# Side-chain replacements in a minibinder directed at a Clan AA aspartic protease

The minibinder covers a surface of the Clan AA aspartic protease made mostly of strands and loops, where nonpolar side chains lie beside exposed backbone and acidic groups. All structures and outcomes described here are in silico predictions, not measurements.

Target sequence (possibly one domain of the protein): MGKVIEKVKLTSLFDPAKSVEVDAVIDTGATMLVLPQNLIDELSLIKIREATVKYANNQRQQKSVYAGLLVEIKGRVGSFDALAEEEGTEPLIGQIVLEELDLVVDTSTRMLIPNPRSPEMPMVEIL

Starting binder sequence: QHKRFDRRTLEEIAEVIQEIKKEDSPEEALKEAQSFKKDLMELFFDPRDRRLVDRIFESIEIFIIRNQ

Here is the predicted structure of the unmutated complex.
């Protein structure tokens, strides 16, 4: 399956005037939402814990997890924790976001779509 | 029936967060957060809005515990 990229809107819970729209990679093999540190800082998210991350080279690192993020994709919105990665890392949408928002990847179009069993879920004036 | 989660709701939550930050007691801050959550939950009927409120307040409660 080729790379699936989707526009997402990120809004700070703690300062809702802070909002950005970015392209994120949809990665069904990832668990957590991942953001580069510069976006986390721009949105003034708040560190809530550490997590141990095991990389493909078997190295382990402690990475910070942040809260206070609202994510809007395809007209669906939720609040999620974000794993912080180094500046320049692509924003990454993992299974937690996809399952919570009930979004699936359509393999024939390589697009993120609402699950056909859960039609529209509009957000009224969140932004 | 009724209210949907909107920008006004988000702004009200942000104001409550600012009041919670001023509270010296984590126990009192948690009580304030939980009381406001209850009030909001009574306004929202759509399960997606209610789940969003749940997720937001989980983040707020964790913030209170870990930062104060």
């Amino acid at each position: 399956m080729g790379k699936v990229i989707e526009k997402v809107k990120l809004t700070s819970l703690f300062d809702p005037a802070k909002s950005v729209e970015v392209d994120a990679v949809i990665d069904t093999g990832a668990t957590m939402l991942v953001l580069p540190q510069n976006l986390i800082d721009e949105l003034s998210l708040i560190k809530i814990r550490e997590a141990t991350v095991k990389y493909a080279n078997n190295q382990r690192q402690q990475k910070s997890v942040y809260a206070g993020l609202l994510v809007e994709i395809k007209g669906r919105v939720g609040s999620f924790d974000a794993l912080a990665e180094e500046e320049g890392t692509e924003p990454l949408i993992g299974q937690i976001v996809l399952e919570e928002l009930d979004l699936v990847v359509d393999t024939s179009t390589r697009m993120l779509i609402p699950n056909p069993r859960s039609p529209e879920m509009p957000m009224v004036e969140i932004l | 029936q009724h209210k949907r989660f909107d920008r006004r709701t988000l702004e009200e939550i942000a104001e409550v967060i600012q009041e919670i930050k001023k509270e010296d007691s984590p126990e009192e801050a948690l009580k304030e957060a939980q009381s406001f959550k209850k009030d909001l939950m009574e306004l929202f009927f759509d399960p997606r809005d209610r789940r969003l409120v749940d997720r937001i307040f989980e983040s707020i409660e964790i913030f209170i515990i870990r930062n104060q």

The binder's first helix lies against target L13, F14, P16 and L70, while its third runs from target E100 past G78 and S79 to I46 and I48. Residues near the binder's N-terminus meet the target's tail at I126. Every replacement is in the binder, and each variant is compared with the parent sequence, the best design up to that point.

## 1. R7→W

With R7→W, predicted binding is essentially unchanged. The arginine, in the first helix, rests against target I126, whereas tryptophan finds no lasting partner. That contact appears dispensable, and the parent sequence is retained.

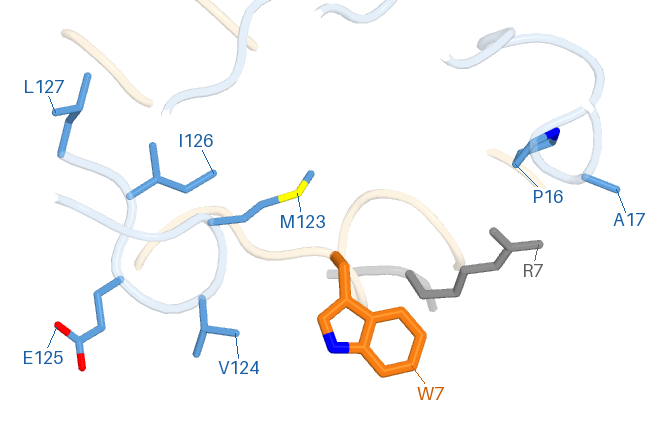
R7→W near target V124 and I126, with the old side chain in gray, the new one in orange and target residues in blue. Dashes in these pictures mark polar contacts in a single prediction; the text counts only contacts that most of the models share.

## 2. R51→Y

R51→Y, in the third helix, is predicted to be tolerated, without a gain. A salt bridge to target E100 becomes a hydrogen bond to the same glutamate. A neutral donor seems able to stand in for the positive charge here. The parent sequence keeps its arginine.

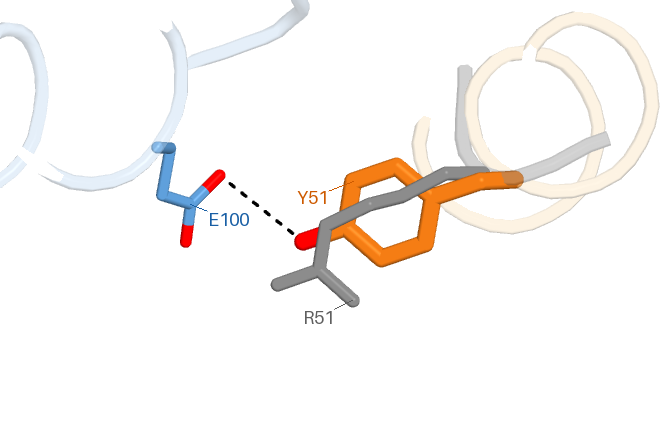
R51→Y beside target E100.

## 3. D6→L/R55→Y

The D6→L/R55→Y variant is less likely to bind, by the model, and is dropped. In the parent sequence, loop residue D6 only grazes target V124 and I126, while R55, in the third helix, lies against target S79 and hydrogen-bonds to its backbone. The variant cannot be placed reliably on the target. R55 has more to lose, but the effects of the replacements cannot be separated.

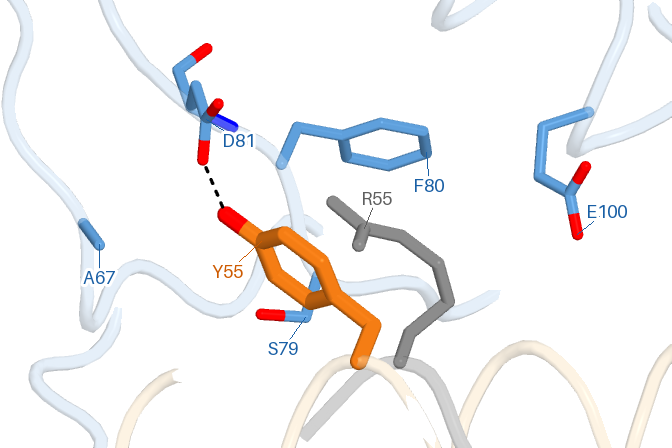
R55→Y among target S79, F80, D81 and E100.

## 4. R48→K/I60→T

R48→K/I60→T comes out behind in the prediction and is set aside. Both positions are in the third helix. Binder R48 contacts target M121 and hydrogen-bonds to the backbone of target E120; lysine instead bonds to the backbone of target E99 and forms a salt bridge with target D102. Binder residue 60 skims target L13 in either form.

The binder also moves, separating its I56 from target L70 and bringing its R7 near the like charge of target K9. These changes may outweigh the new salt bridge, although neither replacement can be singled out.

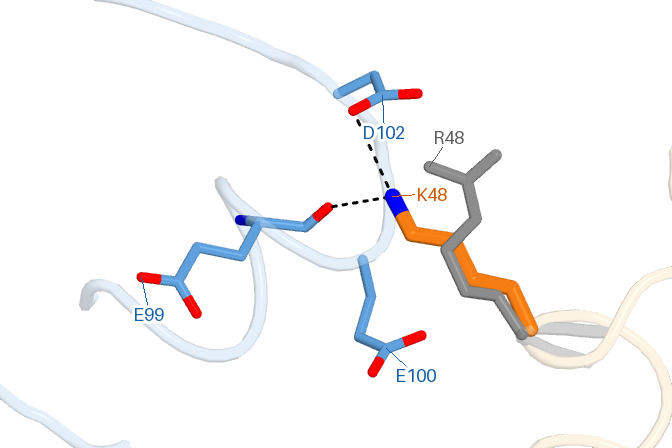
R48→K near target E99, E100 and D102, with the old binder laid onto the new pose.

## 5. R7→V/R55→Y

Predicted binding is reduced by R7→V/R55→Y, which is also discarded. The residues replaced are those that meet target I126 and S79, respectively, and the variant has no dependable modelled position. Tyrosine at binder position 55 is shared with variant 3, and position 7 has already accepted tryptophan. Suspicion therefore falls on R55→Y, though it is not isolated.

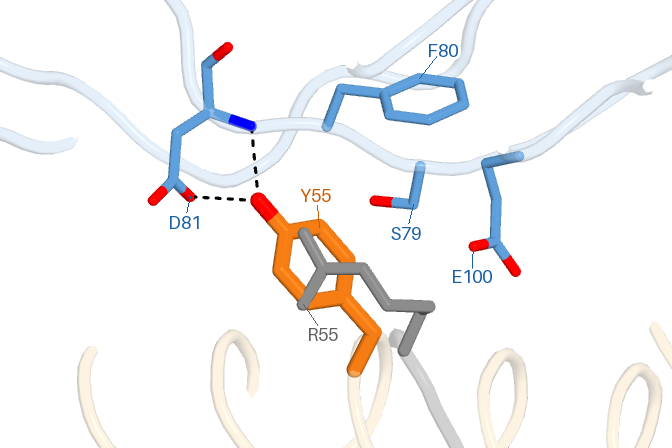
R55→Y with target S79, F80, D81 and E100.

## 6. I56→K

I56→K is disfavored by the calculation, and isoleucine stays. This third-helix residue sits against the nonpolar target side chains L13 and L70. Lysine leaves them to contact and hydrogen-bond with target S79. The binder repositions, losing the salt bridge from its R51 to target E100 and the contact of its L52 with target G78. A charged group is probably a poor match for this leucine patch.

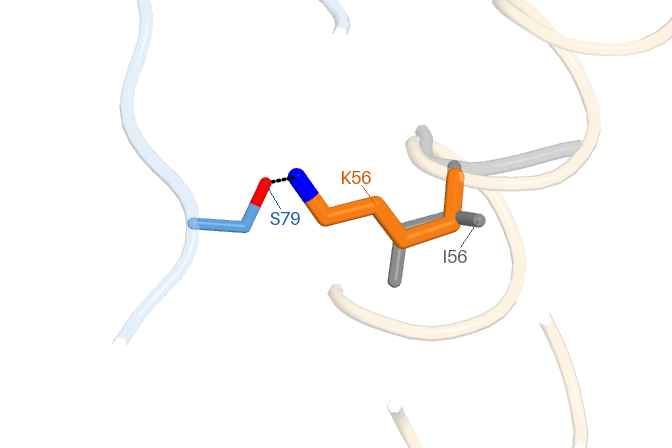
I56→K beside target S79, with the old binder laid onto the new pose.

## 7. I56→M

I56→M is predicted to be advantageous and is carried into the new parent sequence. Methionine keeps the contact with target L13 and exchanges target L70 for S79. As the binder settles differently, its F5 reaches target V77, its R7 forms a salt bridge with target E72, and its R48 meets target E100.

Lysine also reached target S79, so that contact is unlikely to be the explanation. More plausibly, a flexible, unbranched side chain allows a better fit while remaining nonpolar.

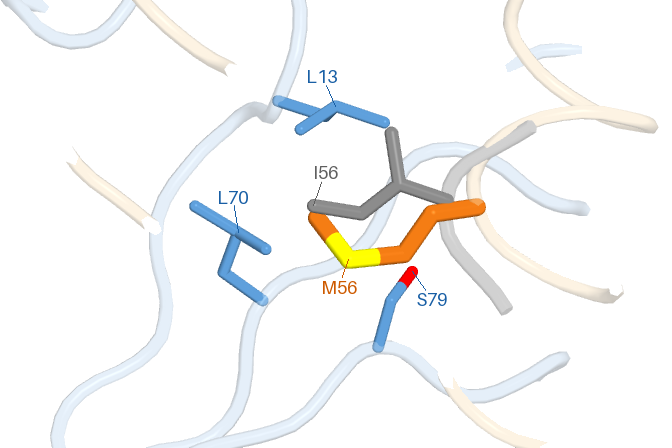
I56→M among target L13, L70 and S79.

## 8. Q18→T

Q18→T makes no appreciable difference to predicted binding and is not adopted. The first-helix glutamine only brushes target F14 and P16, and the shorter threonine makes no persistent contact. Although binder L52 newly touches target E100, position 18 itself appears peripheral.

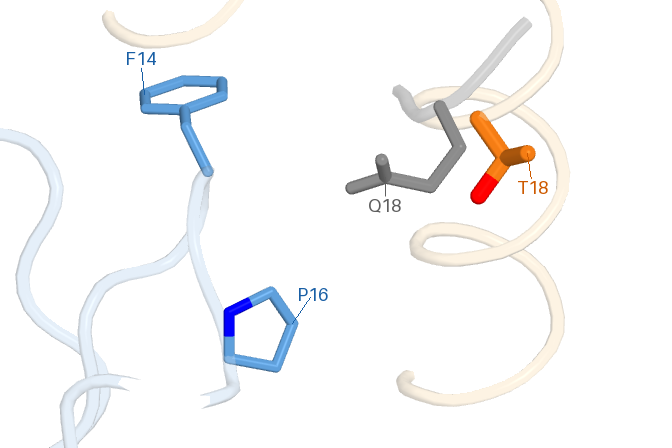
Q18→T near target F14 and P16.

## 9. I62→Y

The I62→Y variant comes out level in the prediction, leaving the parent sequence in place. Either side chain, late in the third helix, leans on target I48. A change in the binder's position adds contacts with target P16 and L70 but removes others, including those with target V77 and E72. The site seems to accept aliphatic and aromatic surfaces alike.

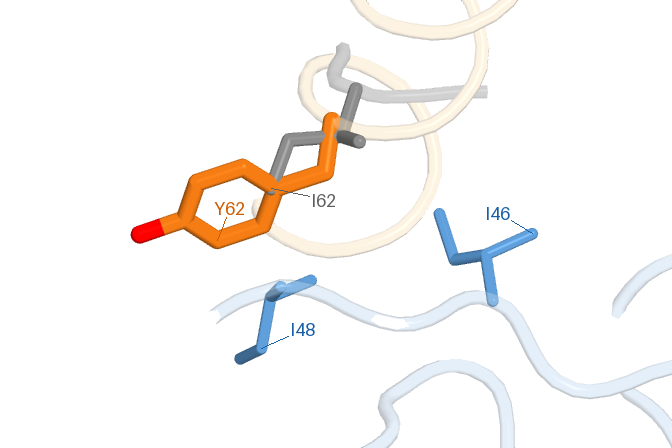
I62→Y beside target I46 and I48.

## 10. D6→Y/R51→K

D6→Y/R51→K is predicted to be damaging and is not kept. Tyrosine turns a glancing approach to target V77 into a full contact, and lysine preserves the salt bridge to target E100. However, the binder moves, its F5 loses target V77, and its R7 loses target E72. Similar losses accompany the neutral variant 9, so the contacts do not clearly explain the result or implicate either replacement.

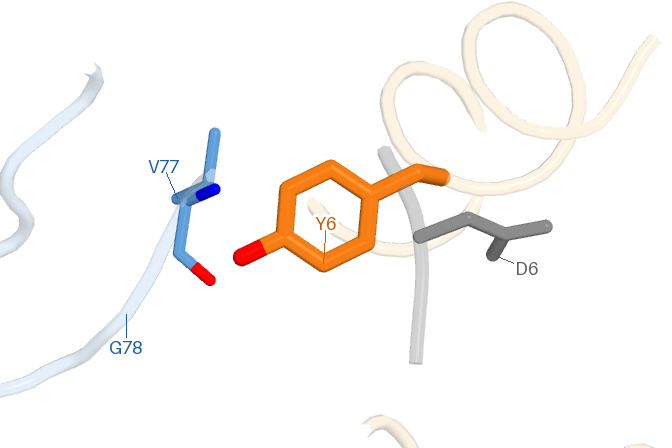
D6→Y near target V77 and G78.

## 11. S59→Q

S59→Q makes the binder less likely to bind, by the model, so serine remains. The small third-helix residue lies just within reach of target L13, F14, A67 and G68. Glutamine presses against target A67, S79 and F80, with hydrogen bonds to target S79 and D81 and the backbone of target G68 and F80.

The binder is displaced, however, losing contacts with target V77, E72 and the F14 backbone. The larger side chain may crowd a close approach, and burying its polar amide may cost more than the new bonds return.

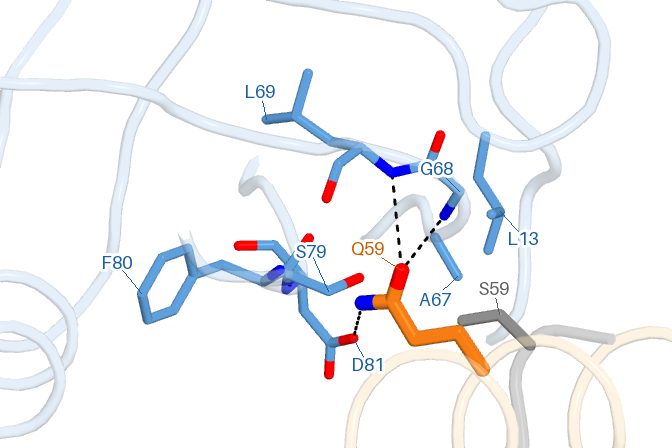
S59→Q among target A67, G68, S79, F80 and D81.

## 12. R66→D

Predicted binding is about the same with R66→D, which is not carried forward. Near the end of the third helix, arginine touches target I46 and hydrogen-bonds to the backbone of target K47; aspartate holds neither contact. Tolerance of a charge reversal suggests that these edge interactions contribute little.

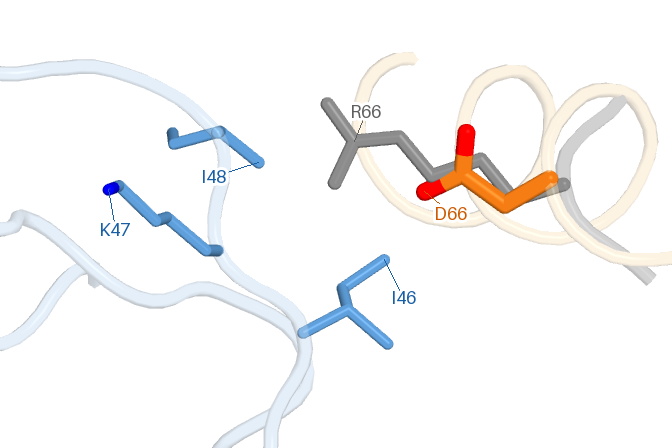
R66→D near target I46, K47 and I48.

## 13. F5→L

The calculation disfavors F5→L, and phenylalanine is retained. Its ring, in the N-terminal loop, lies against target V77, whereas leucine has no regular partner. Binder L10 and I17 also lose target L70 and F14, respectively, and binder R7 approaches the like-charged target K9. The ring's reach may help seat the first helix.

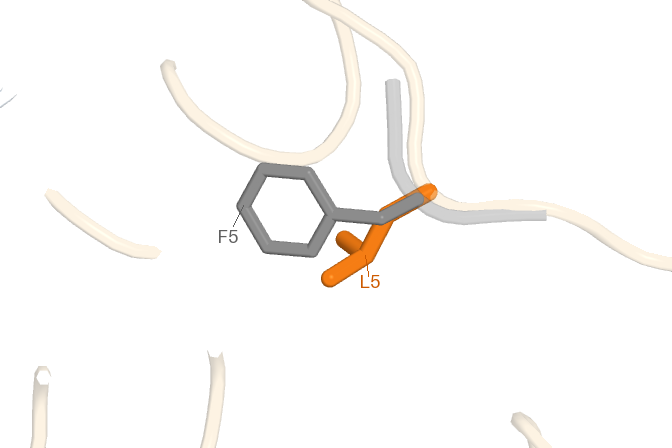
F5→L, with the old binder laid onto the new pose and no target residue close enough to be drawn.

## 14. R55→F

R55→F comes out far behind in the prediction and is rejected. In the parent sequence, this arginine hydrogen-bonds to the backbone of target S79, contacts target F80 and forms a salt bridge with target E100. Phenylalanine can supply neither polar interaction, and the model finds no convincing arrangement of the complex. This single replacement strengthens the inference that losing R55 harmed variants 3 and 5.

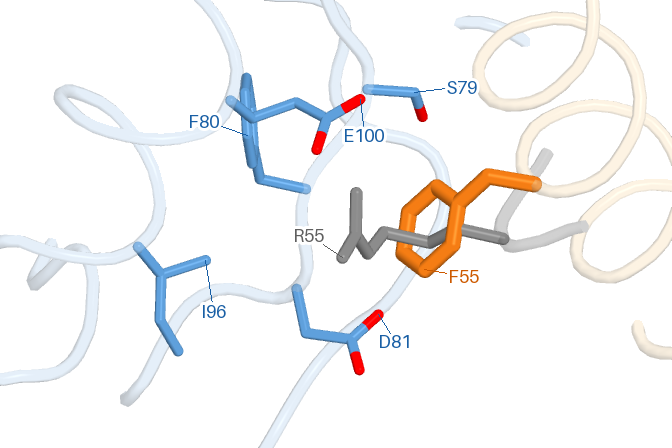
R55→F among target S79, F80, D81 and E100.

## 15. F5→Y

F5→Y is predicted to be tolerated but brings no advantage, so the parent sequence stands. Tyrosine keeps the contact with target V77 and adds a hydrogen bond to its backbone. Elsewhere, gains around target E100 accompany losses at target E72, L70 and G78. Taken with F5→L, this suggests that the aromatic ring matters more than the hydroxyl.

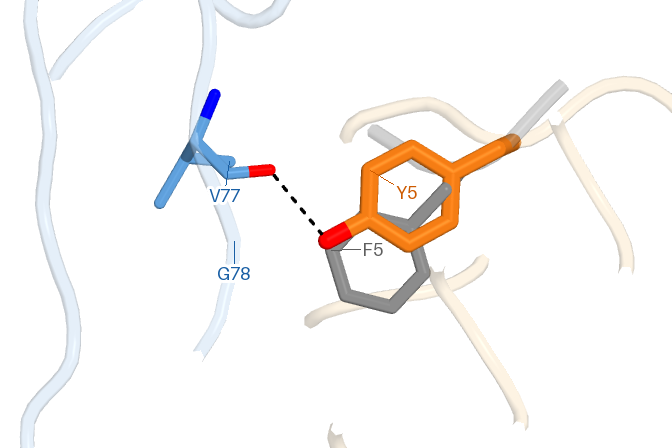
F5→Y beside target V77 and G78.

## 16. F63→Y

F63→Y leaves predicted binding effectively unchanged and is not adopted. Both rings extend from the third helix to target F14 and I46, and binder R55 gains a contact with target D81. The added hydroxyl has no evident partner, consistent with a site that mainly needs nonpolar surface.

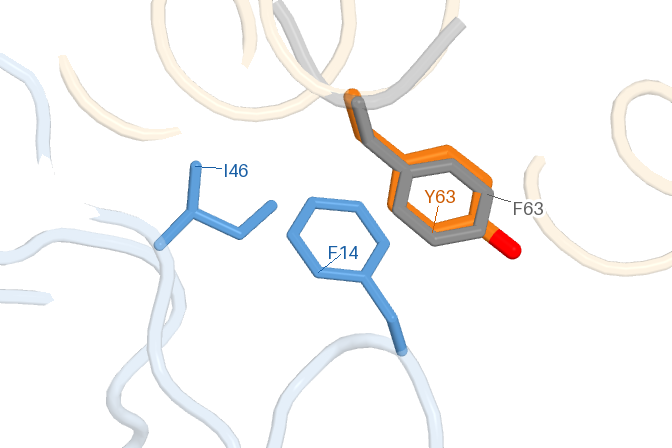
F63→Y beside target F14 and I46.

## 17. S59→A

Predicted binding is improved by S59→A, which joins M56 in the parent sequence. Alanine stays in light contact with target L13, F14, A67 and G68 and also grazes target I46, while binder R55 gains target D81. The contacts change too little to explain the gain. Alanine may benefit from its helix preference and from removing a hydroxyl in largely nonpolar surroundings. The contrast with glutamine points to a small, nonpolar residue here.

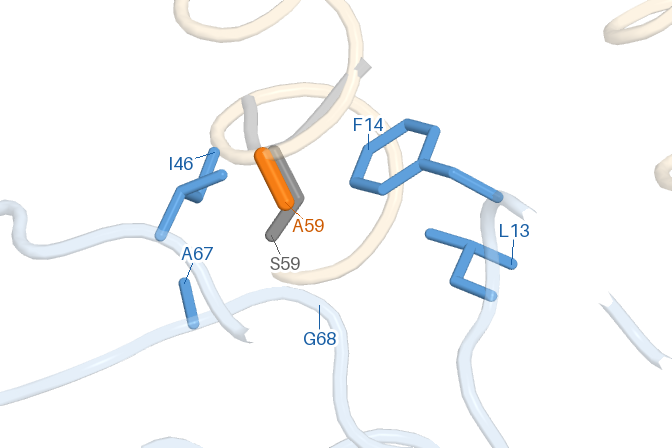
S59→A among target L13, F14, I46, A67 and G68.

## 18. R55→E

R55→E is predicted to be severely damaging, and arginine is kept. Its hydrogen bond to the target S79 backbone, contacts with target F80 and D81, and salt bridge to target E100 give way to a carboxylate close to target D81. Binder R48 also loses a salt bridge with target D102, and binder L52 leaves target G78. Repulsion probably contributes, but neutral phenylalanine also fares very poorly, so the loss of arginine's polar interactions is the likely common cause.

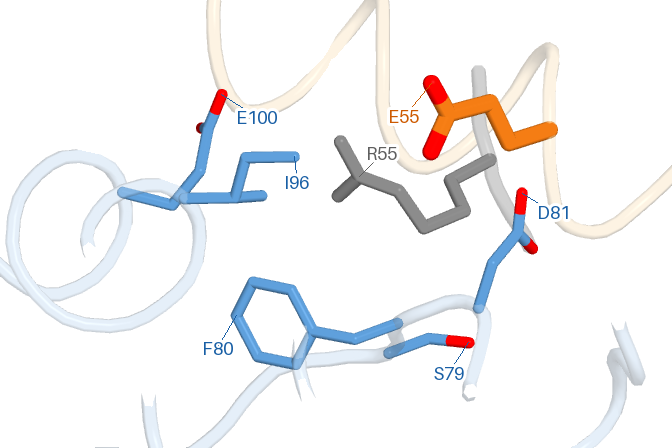
R55→E among target S79, F80, D81 and E100.

## 19. A14→F/F63→W

The A14→F/F63→W variant is more likely to bind, by the model, and becomes the parent sequence. Binder A14, in the first helix, has no consistent contact, whereas phenylalanine reaches target L13 and P16. At binder position 63, tryptophan keeps target F14 and adds target I46.

The binder adjusts so that its R55 forms a salt bridge with target D81 and its M56 meets target L70, although its R48 loses target E100 and D102 and its R7 nears target K9. Fuller coverage of nonpolar surface plausibly explains the gain, but neither replacement is tested alone.

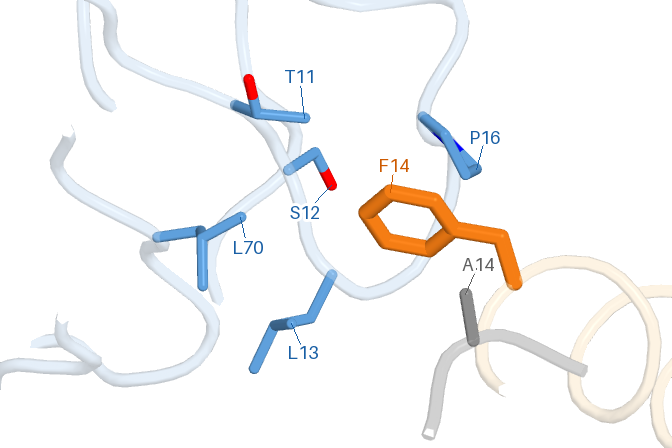
A14→F near target L13, P16 and L70.

## The resulting design

The best design overall carries A14→F/I56→M/S59→A/F63→W. It comes out far ahead of the starting binder in the prediction, and its interface is modelled with confidence.

Final binder sequence: QHKRFDRRTLEEIFEVIQEIKKEDSPEEALKEAQSFKKDLMELFFDPRDRRLVDRMFEAIEIWIIRNQ

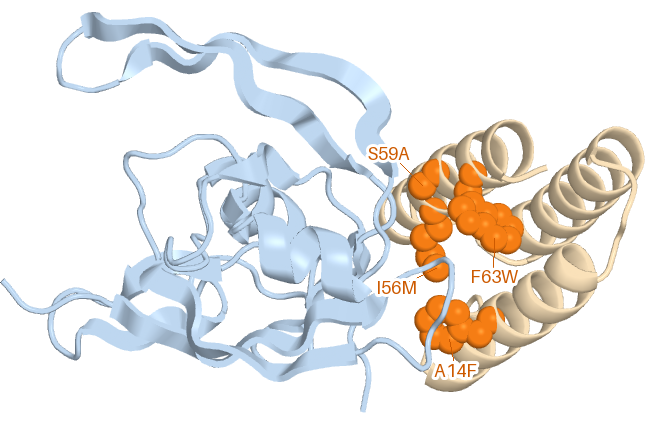
The whole final complex, with the target in pale blue, the binder in pale orange and side chains that differ from the start as orange spheres.

## What the predictions favor on this target

The predictions most strongly favor arginine at binder position 55, where it hydrogen-bonds to the target S79 backbone and pairs with a nearby acid, target D81 in the final design. Beside it, they favor flexible, nonpolar methionine at position 56, against target L13 and L70, and alanine at position 59, where space appears limited.

Aromatic side chains are favored around this center: binder F14 against target L13 and P16, together with binder W63 against target F14 and I46. Binder position 5 also prefers an aromatic ring to leucine, although its partner changes from target V77 to V124 in the final design. Binder L10 and L52 supply further nonpolar contacts but are never varied.

The requirements look looser elsewhere. Binder position 51 accepts arginine or tyrosine as a donor to target E100, and positions 7, 18, 62 and 66 each tolerate a substantial change.

The calculations argue against an aromatic or acidic residue at binder position 55, lysine at 56 and a longer polar side chain at 59. Added hydrogen bonds alone are a poor guide on this surface, where the predictions favor well-fitted nonpolar side chains around a preserved arginine.